# A nanobody against the DsrE/DsrF-like protein of Litorivicinus lipolyticus

A helical arginine stands out at this site on the DsrE/DsrF-like family protein of Litorivicinus lipolyticus, offering both a positive charge and a long hydrocarbon stem. All structures and outcomes here are computed, and none comes from an experiment.

Target: MVPLQAPSFTQLSNHNFDELSALLMRADDLARASNFSPVEPVTFVLHGDEINLFKRANYGVNQSLVDLAARLDAFKVIDVRVCETWLRDNQVAVTDLPPFVELVPFGPSFQAGLARSGAIPF

Starting nanobody: QVQLVEYGGGSVQAGGYLRLSCVASGSTSDINDMGWYRQAPGKERELVASIENDGSTLYADSVKGRFTISRDNAKNTVYLQMNSLKPEDTAVYYCAALLGGFDFRVYWGQGTQVTVSS

Structure prediction before any mutation:
Amino acid sequence: MVPLQAPSFTQLSNHNFDELSALLMRADDLARASNFSPVEPVTFVLHGDEINLFKRANYGVNQSLVDLAARLDAFKVIDVRVCETWLRDNQVAVTDLPPFVELVPFGPSFQAGLARSGAIPF
Amino acid sequence: QVQLVEYGGGSVQAGGYLRLSCVASGSTSDINDMGWYRQAPGKERELVASIENDGSTLYADSVKGRFTISRDNAKNTVYLQMNSLKPEDTAVYYCAALLGGFDFRVYWGQGTQVTVSS
């Protein structure tokens, strides 16, 4: 019997480098354990100061985290969604972020929508 | 800019074999990963196999033991040996190249049709 996996999303939190890296590594481990069988990606909803981990200016320090996220996005293991409201409020241009991220208007509303549609916390 | 061209697609009977190749050209020095994806009609594109610069490989469960990915870094070419082909392998096969760095980019080939008849 092939296990079914419901869509999932990261809970809103002000994750630090280690916490986000652990979530990314967990997603990677699960994808490798399933040999990249077609499953729903884990949605990483980024809101708040954790977004700074992905900024171009911080890449030299955060390269391992950003590179892992880029690779997992390319393999359709994760979807990275960034809160546009936070970017605007903190005067961060989308070009300050890696090209693989996608914007959502407001992170908390987007996450609530995922939960209402049946996605579960990662 | 990176350009990817796939070769080797075609039609075979179940149990047969095909060998795909994909040649990367252009600004290829930043390529970290190369790989193969496939898309059957009405389905999402899925990973088949990938290979990193260091030779590390990943395979979809559905092709393990039947498909082998390999790479010639001097030629910027990736190969997919497909053995014991099944009708379920019928799809358009796309080559992909993943470039590293902050401005990370994925380049795709135009695809090559593989058809496996029972």

Numbering is sequential along each chain. The arginine, target R71, starts in salt bridges with binder D33 and E52. Each trial makes its swaps in the best design so far, called the parent sequence, and is compared with it.

## CDR3 and the surface around target R56

Trial 1 makes F102P and D103N. Binder F102 lies against target K55, R56, Y59, D96, L97 and P98, while binder D103 forms a salt bridge with that R56. With these swaps, the complex is predicted to be far less stable. No reliable pose emerges, perhaps because a broad ring and a charge pair go together.

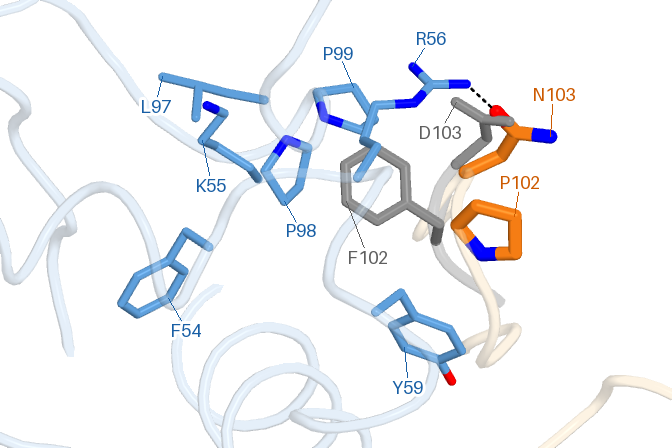
F102P and D103N near target K55, R56, Y59 and P98, with old side chains gray, new ones orange and target residues blue. Only one of the repeated predictions is pictured each time, with dashes for its possible hydrogen bonds; the text goes by what most predictions agree on, which may be fewer bonds.

Trial 2 combines Y59E, F102I, D103T and F104L. Beyond the contacts just described, binder Y59 grazes target N35, and binder F104 covers target A70 and A74. The set is classed as strongly reducing predicted affinity. Its placement is uncertain; losing both CDR3 phenylalanines is a plausible cause.

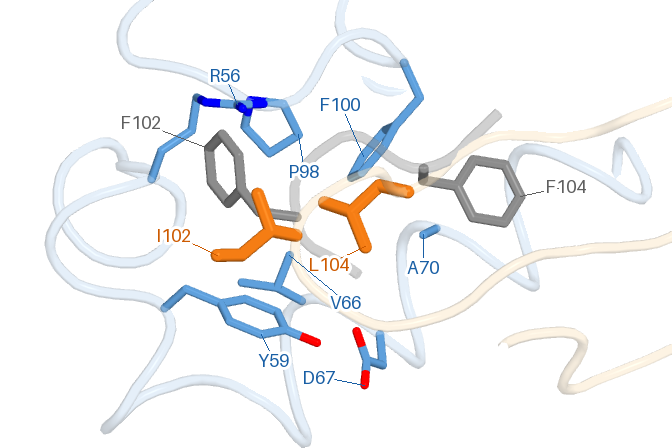
F104L and F102I near target R56, Y59, A70 and P98.

## CDR2 and target R71

Trial 3 makes E52Y and D103T, replacing acids paired with target R71 and R56, respectively. Following these swaps, the target is expected to be bound about as well as by the parent sequence, which stays. Binder Y52 rests against target R71 and F75, and binder T103 brushes target P99. Neither salt bridge seems essential, which points suspicion for the earlier losses toward binder F102.

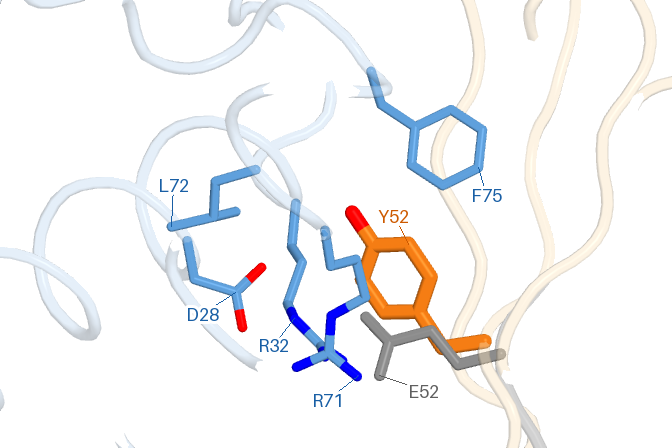
E52Y near target R32, R71 and F75, with the old binder laid onto the new pose.

Trial 4 pairs E52T with G100L. Binder E52 engages target R71, whereas binder G100 has no lasting contact. The computed consequence for complex formation is a gain, and both swaps carry forward. Binder T52 has no steady partner, but L100 meets target D67. Binder S56 gains a hydrogen bond to target R32, while binder D61 loses its packing against target N35. The leucine may help by burying more surface, though it is not tested alone.

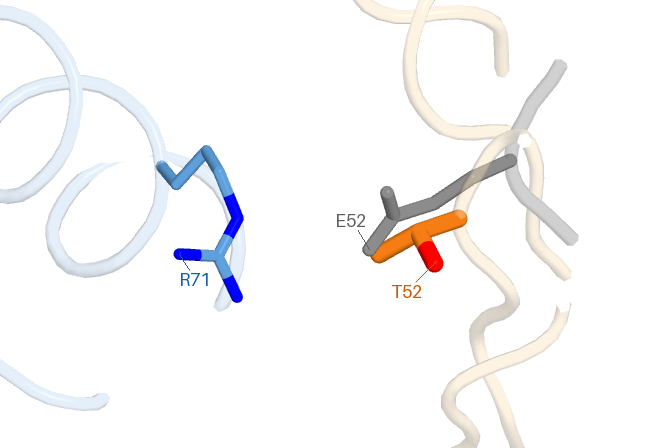
E52T beside target R71.

## Binder positions 58 and 104

Trial 5 makes L58G, L100R, F102D and F104W. Binder L58 touches target A31, R32 and F75, binder L100 touches target D67, and both phenylalanines hold their starting contacts. This variant is predicted to bind much less strongly. It finds no dependable pose, possibly because it strips out hydrophobic packing and puts a charge where a ring sat.

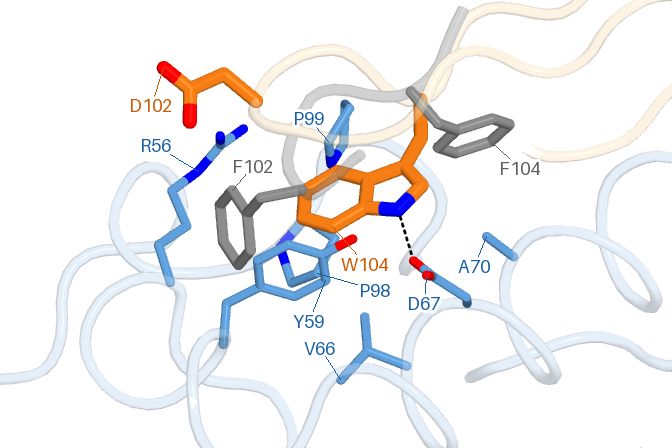
F104W and F102D near target R56, Y59, A70 and P98.

Trial 6 makes D30K, T57P, L58I and F104P. Binder D30 has no steady partner, T57 makes a backbone hydrogen bond to target R32, and binder L58 and F104 sit as before. Once the binder acquires these swaps, the modelled complex is far more stable, and this becomes the parent sequence. Binder I58 meets target F36, and binder P104 fits against target A70 and F100. Binder K30 and P57 make no lasting contact, and hydrogen bonds from binder Y37, S56 and K64 to target A74, R32 and A33 disappear. Proline restricts the backbone, so stiffer loops and a closer fit may outweigh those losses, but no single swap can take the credit.

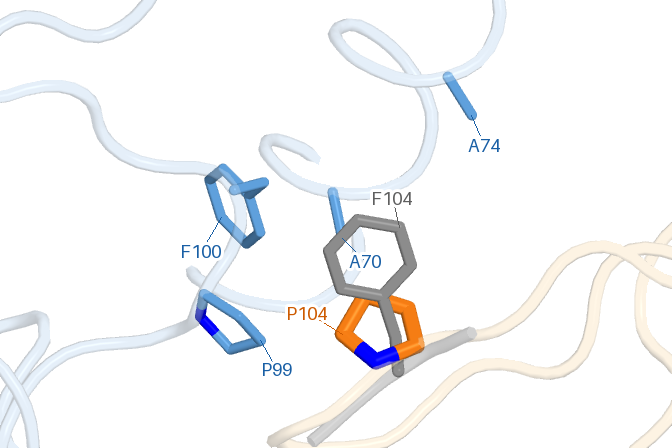
F104P near target A70, A74, P99 and F100.

## Target F36, F75 and the patch around P98

Trial 7 makes I58Y and F102Y. Binder I58 touches target F36, and binder F102 touches target K55, R56, Y59, L97 and P98. The prediction classes the pair as sharply affinity-reducing. Without a trustworthy pose, either the extra bulk at 58 or the hydroxyl at 102 could be responsible.

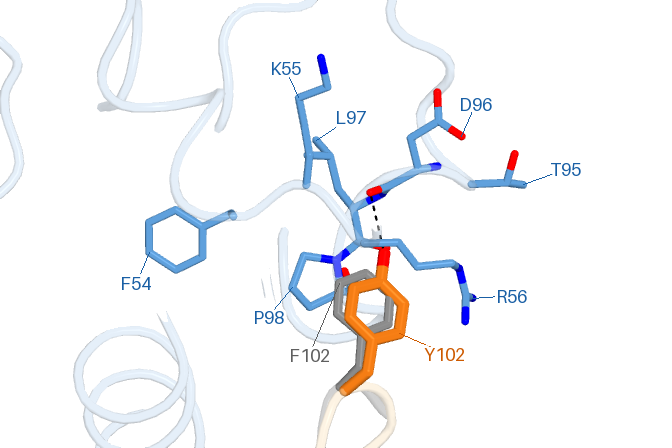
F102Y near target K55, R56, L97 and P98.

Trial 8 combines S50M, I58L, Y59T and F102Y. Besides the same two positions, it alters binder S50, against target F75, and binder Y59, which skims target N35. Afterward, the target is expected to be bound far worse than by the parent sequence. The pose is again unresolved. The shared F102Y suggests a poorly tolerated hydroxyl, although methionine could also crowd target F75.

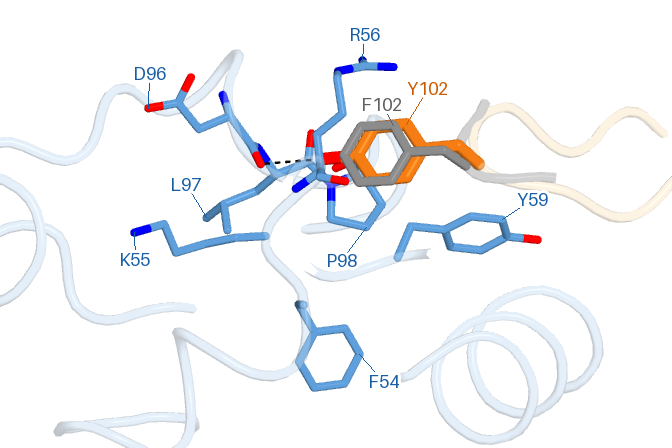
F102Y near target F54, R56, Y59 and P98.

## The rim near target A74 and R71

Trial 9 makes N53K, G55L and V106Q, at positions with no steady target contact. The computed effect on complex formation is negligible, and the parent sequence stays. Binder Q106 just reaches target A74, and binder D61 regains its packing against target N35, apparently too little to matter.

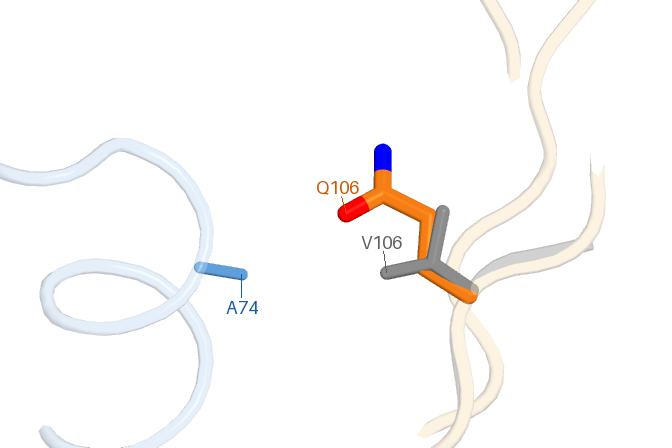
V106Q beside target A74.

Trial 10 makes N32Y and P104L. Binder N32 grazes target R71, while binder P104 sits against target A70 and F100. The variant is expected to bind much less strongly and cannot be placed reliably. Leucine may fail to hold the loop as proline does, or tyrosine may crowd target R71.

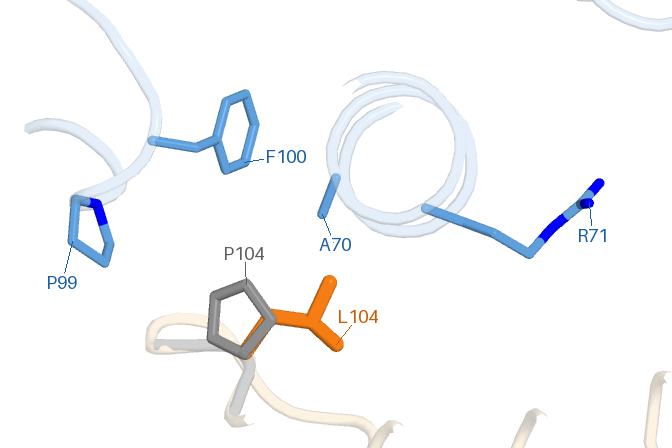
P104L near target A70, R71, P99 and F100.

## The CDR3 core

Trial 11 makes L98K and F102L. Binder L98 lies against target R71 and A74, and binder F102 occupies its patch around target P98. Given these swaps, the predicted complex is far less stable. No settled pose results. Lysine may be repelled by target R71, and leucine lacks the ring's flat face.

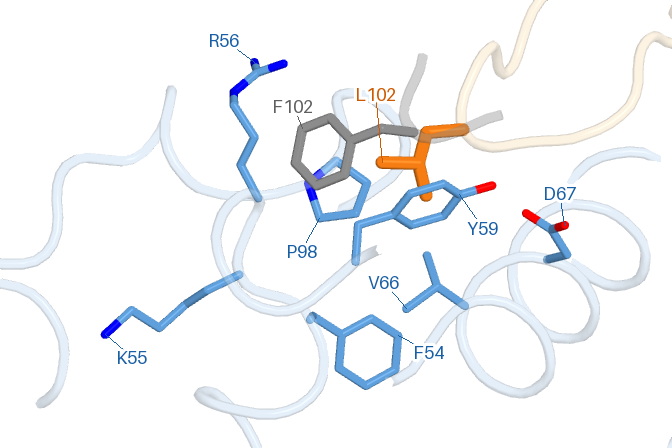
F102L near target R56, Y59 and P98, with the variant laid onto the earlier design's pose.

Trial 12 combines L98I, G101F, F102I and P104E. Binder G101 lightly touches target Y59 and D67, and the other three hold the packing described above. This set falls in the strongly affinity-reducing class by prediction. Its contacts cannot be assigned, but a bulkier loop tip and an acid facing nonpolar target A70 and F100 are both plausible liabilities.

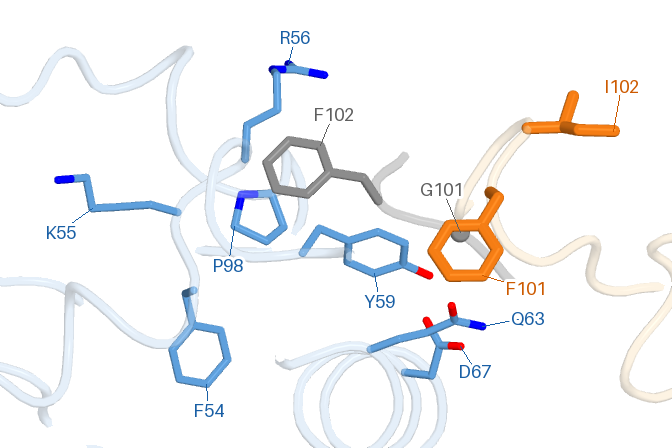
F102I and G101F near target R56, Y59 and D67, with the variant laid onto the earlier design's pose.

Trial 13 makes S50A, L98F, G101R and F102L, at binder positions whose partners include target F75, A74, D67 and P98, respectively. Following these swaps, modelled binding is far worse than with the parent sequence. There is no firm pose. Loss of the ring at 102 is again a suspect, as is added bulk at 98 and 101.

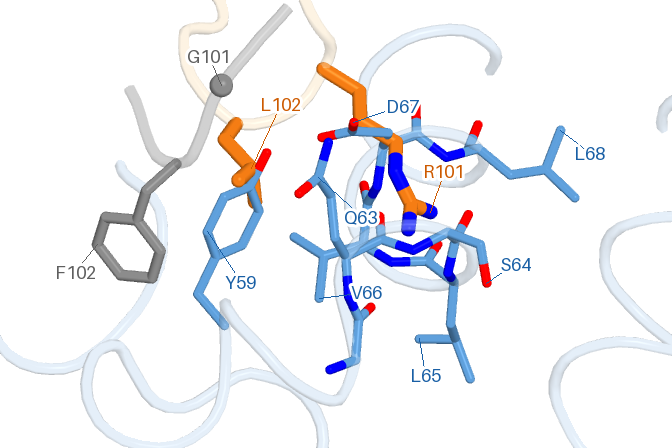
F102L and G101R near target Y59, Q63 and D67, with the variant laid onto the earlier design's pose.

## The CDR2 turn and target R32

Trial 14 makes N53K, G55L and S56D, where none of the old residues holds a steady contact. The predicted result for complex formation is a gain, and all three enter the parent sequence. Only D56 reaches the target, brushing its R32. Because the other two swaps made no evident difference alongside V106Q in trial 9, attraction between aspartate and arginine is a reasonable inference, though so light a contact explains little.

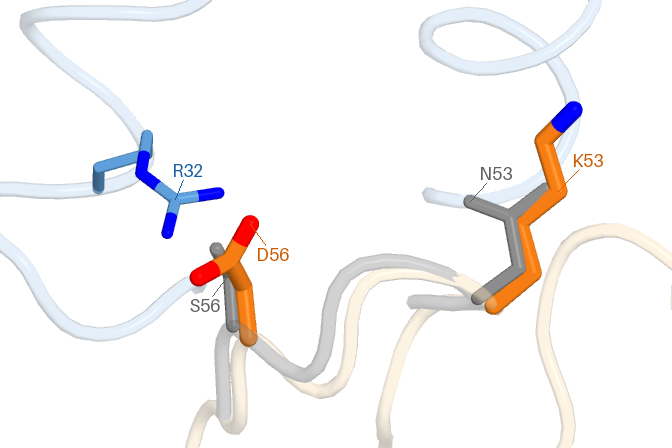
S56D and N53K with target R32.

## The returning side of CDR3

Trial 15 makes R105K and V106Q. Binder R105 has no lasting partner, and V106 skims target A74. The variant is predicted to bind about as strongly, so the parent sequence stays. The new residues repeat that contact pattern, suggesting a tolerant edge.

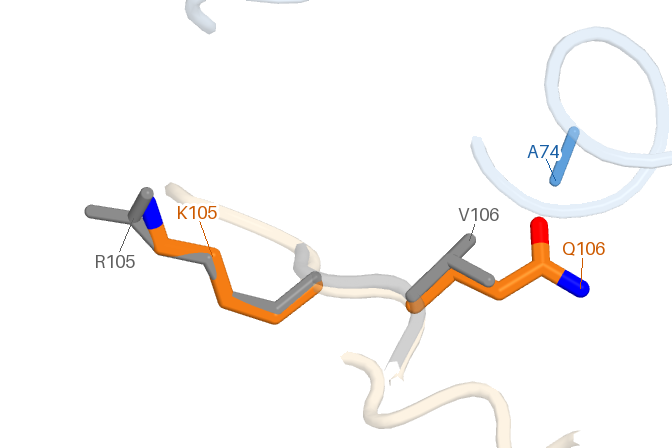
V106Q and R105K with target A74.

Trial 16 makes Y59R and P104G. Binder Y59 grazes target N35, and binder P104 now nestles against target A70, P99 and F100. With this pair, the computed complex is far less stable. Binder R59 keeps the light contact, but G104 only brushes target P99. Binder E46, L47 and D61 gain packing, while D33 and D103 lose some. Glycine's missing side chain and greater flexibility are the likeliest cause.

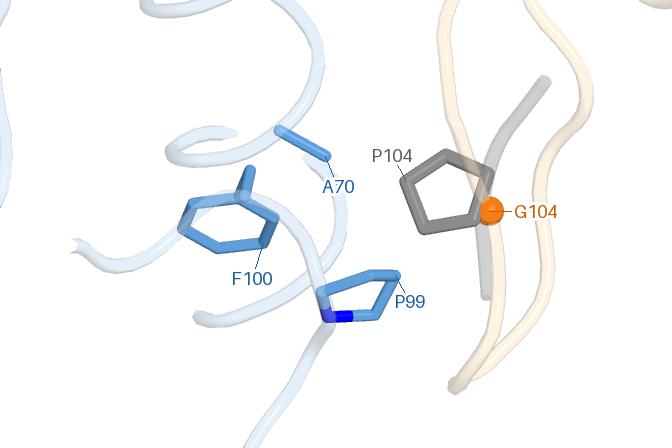
P104G near target A70, P99 and F100.

## The whole interface

The best design comes from trial 14 and is predicted to bind far better than the start, with a confidently modelled interface. It carries D30K, E52T, N53K, G55L, S56D, T57P, L58I, G100L and F104P.

Final nanobody: QVQLVEYGGGSVQAGGYLRLSCVASGSTSKINDMGWYRQAPGKERELVASITKDLDPIYADSVKGRFTISRDNAKNTVYLQMNSLKPEDTAVYYCAALLLGFDPRVYWGQGTQVTVSS

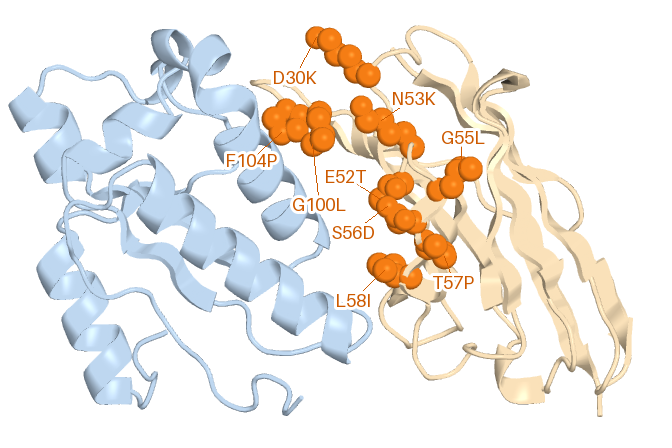
The final complex, with the target pale blue, the binder pale orange and side chains that differ from the start as orange spheres.

The predictions favor a largely hydrophobic CDR3: phenylalanine at 102 against target K55, R56, Y59, L97 and P98, and a compact, rigid proline at 104 against target A70, P99 and F100. Binder leucines 98 and 100 cover the helix bearing target D67, R71 and A74, while binder S50 and I58 meet target F75 and F36 with modestly sized side chains.

Around that core, the favored design pairs binder D33 with target R71, keeps hydrogen bonds from binder D61 and K64 to target N35, and places an acid near target R32. The starting salt bridges from binder 52 and 103 appear dispensable, and 105 and 106 accept the swaps tried.

The predictions argue most consistently against replacing binder F102: every such variant fares far worse, even with tyrosine, although each carries other swaps too. With the same caveat, they disfavor replacing binder L98 or P104, enlarging G101, and putting glycine or tyrosine at 58.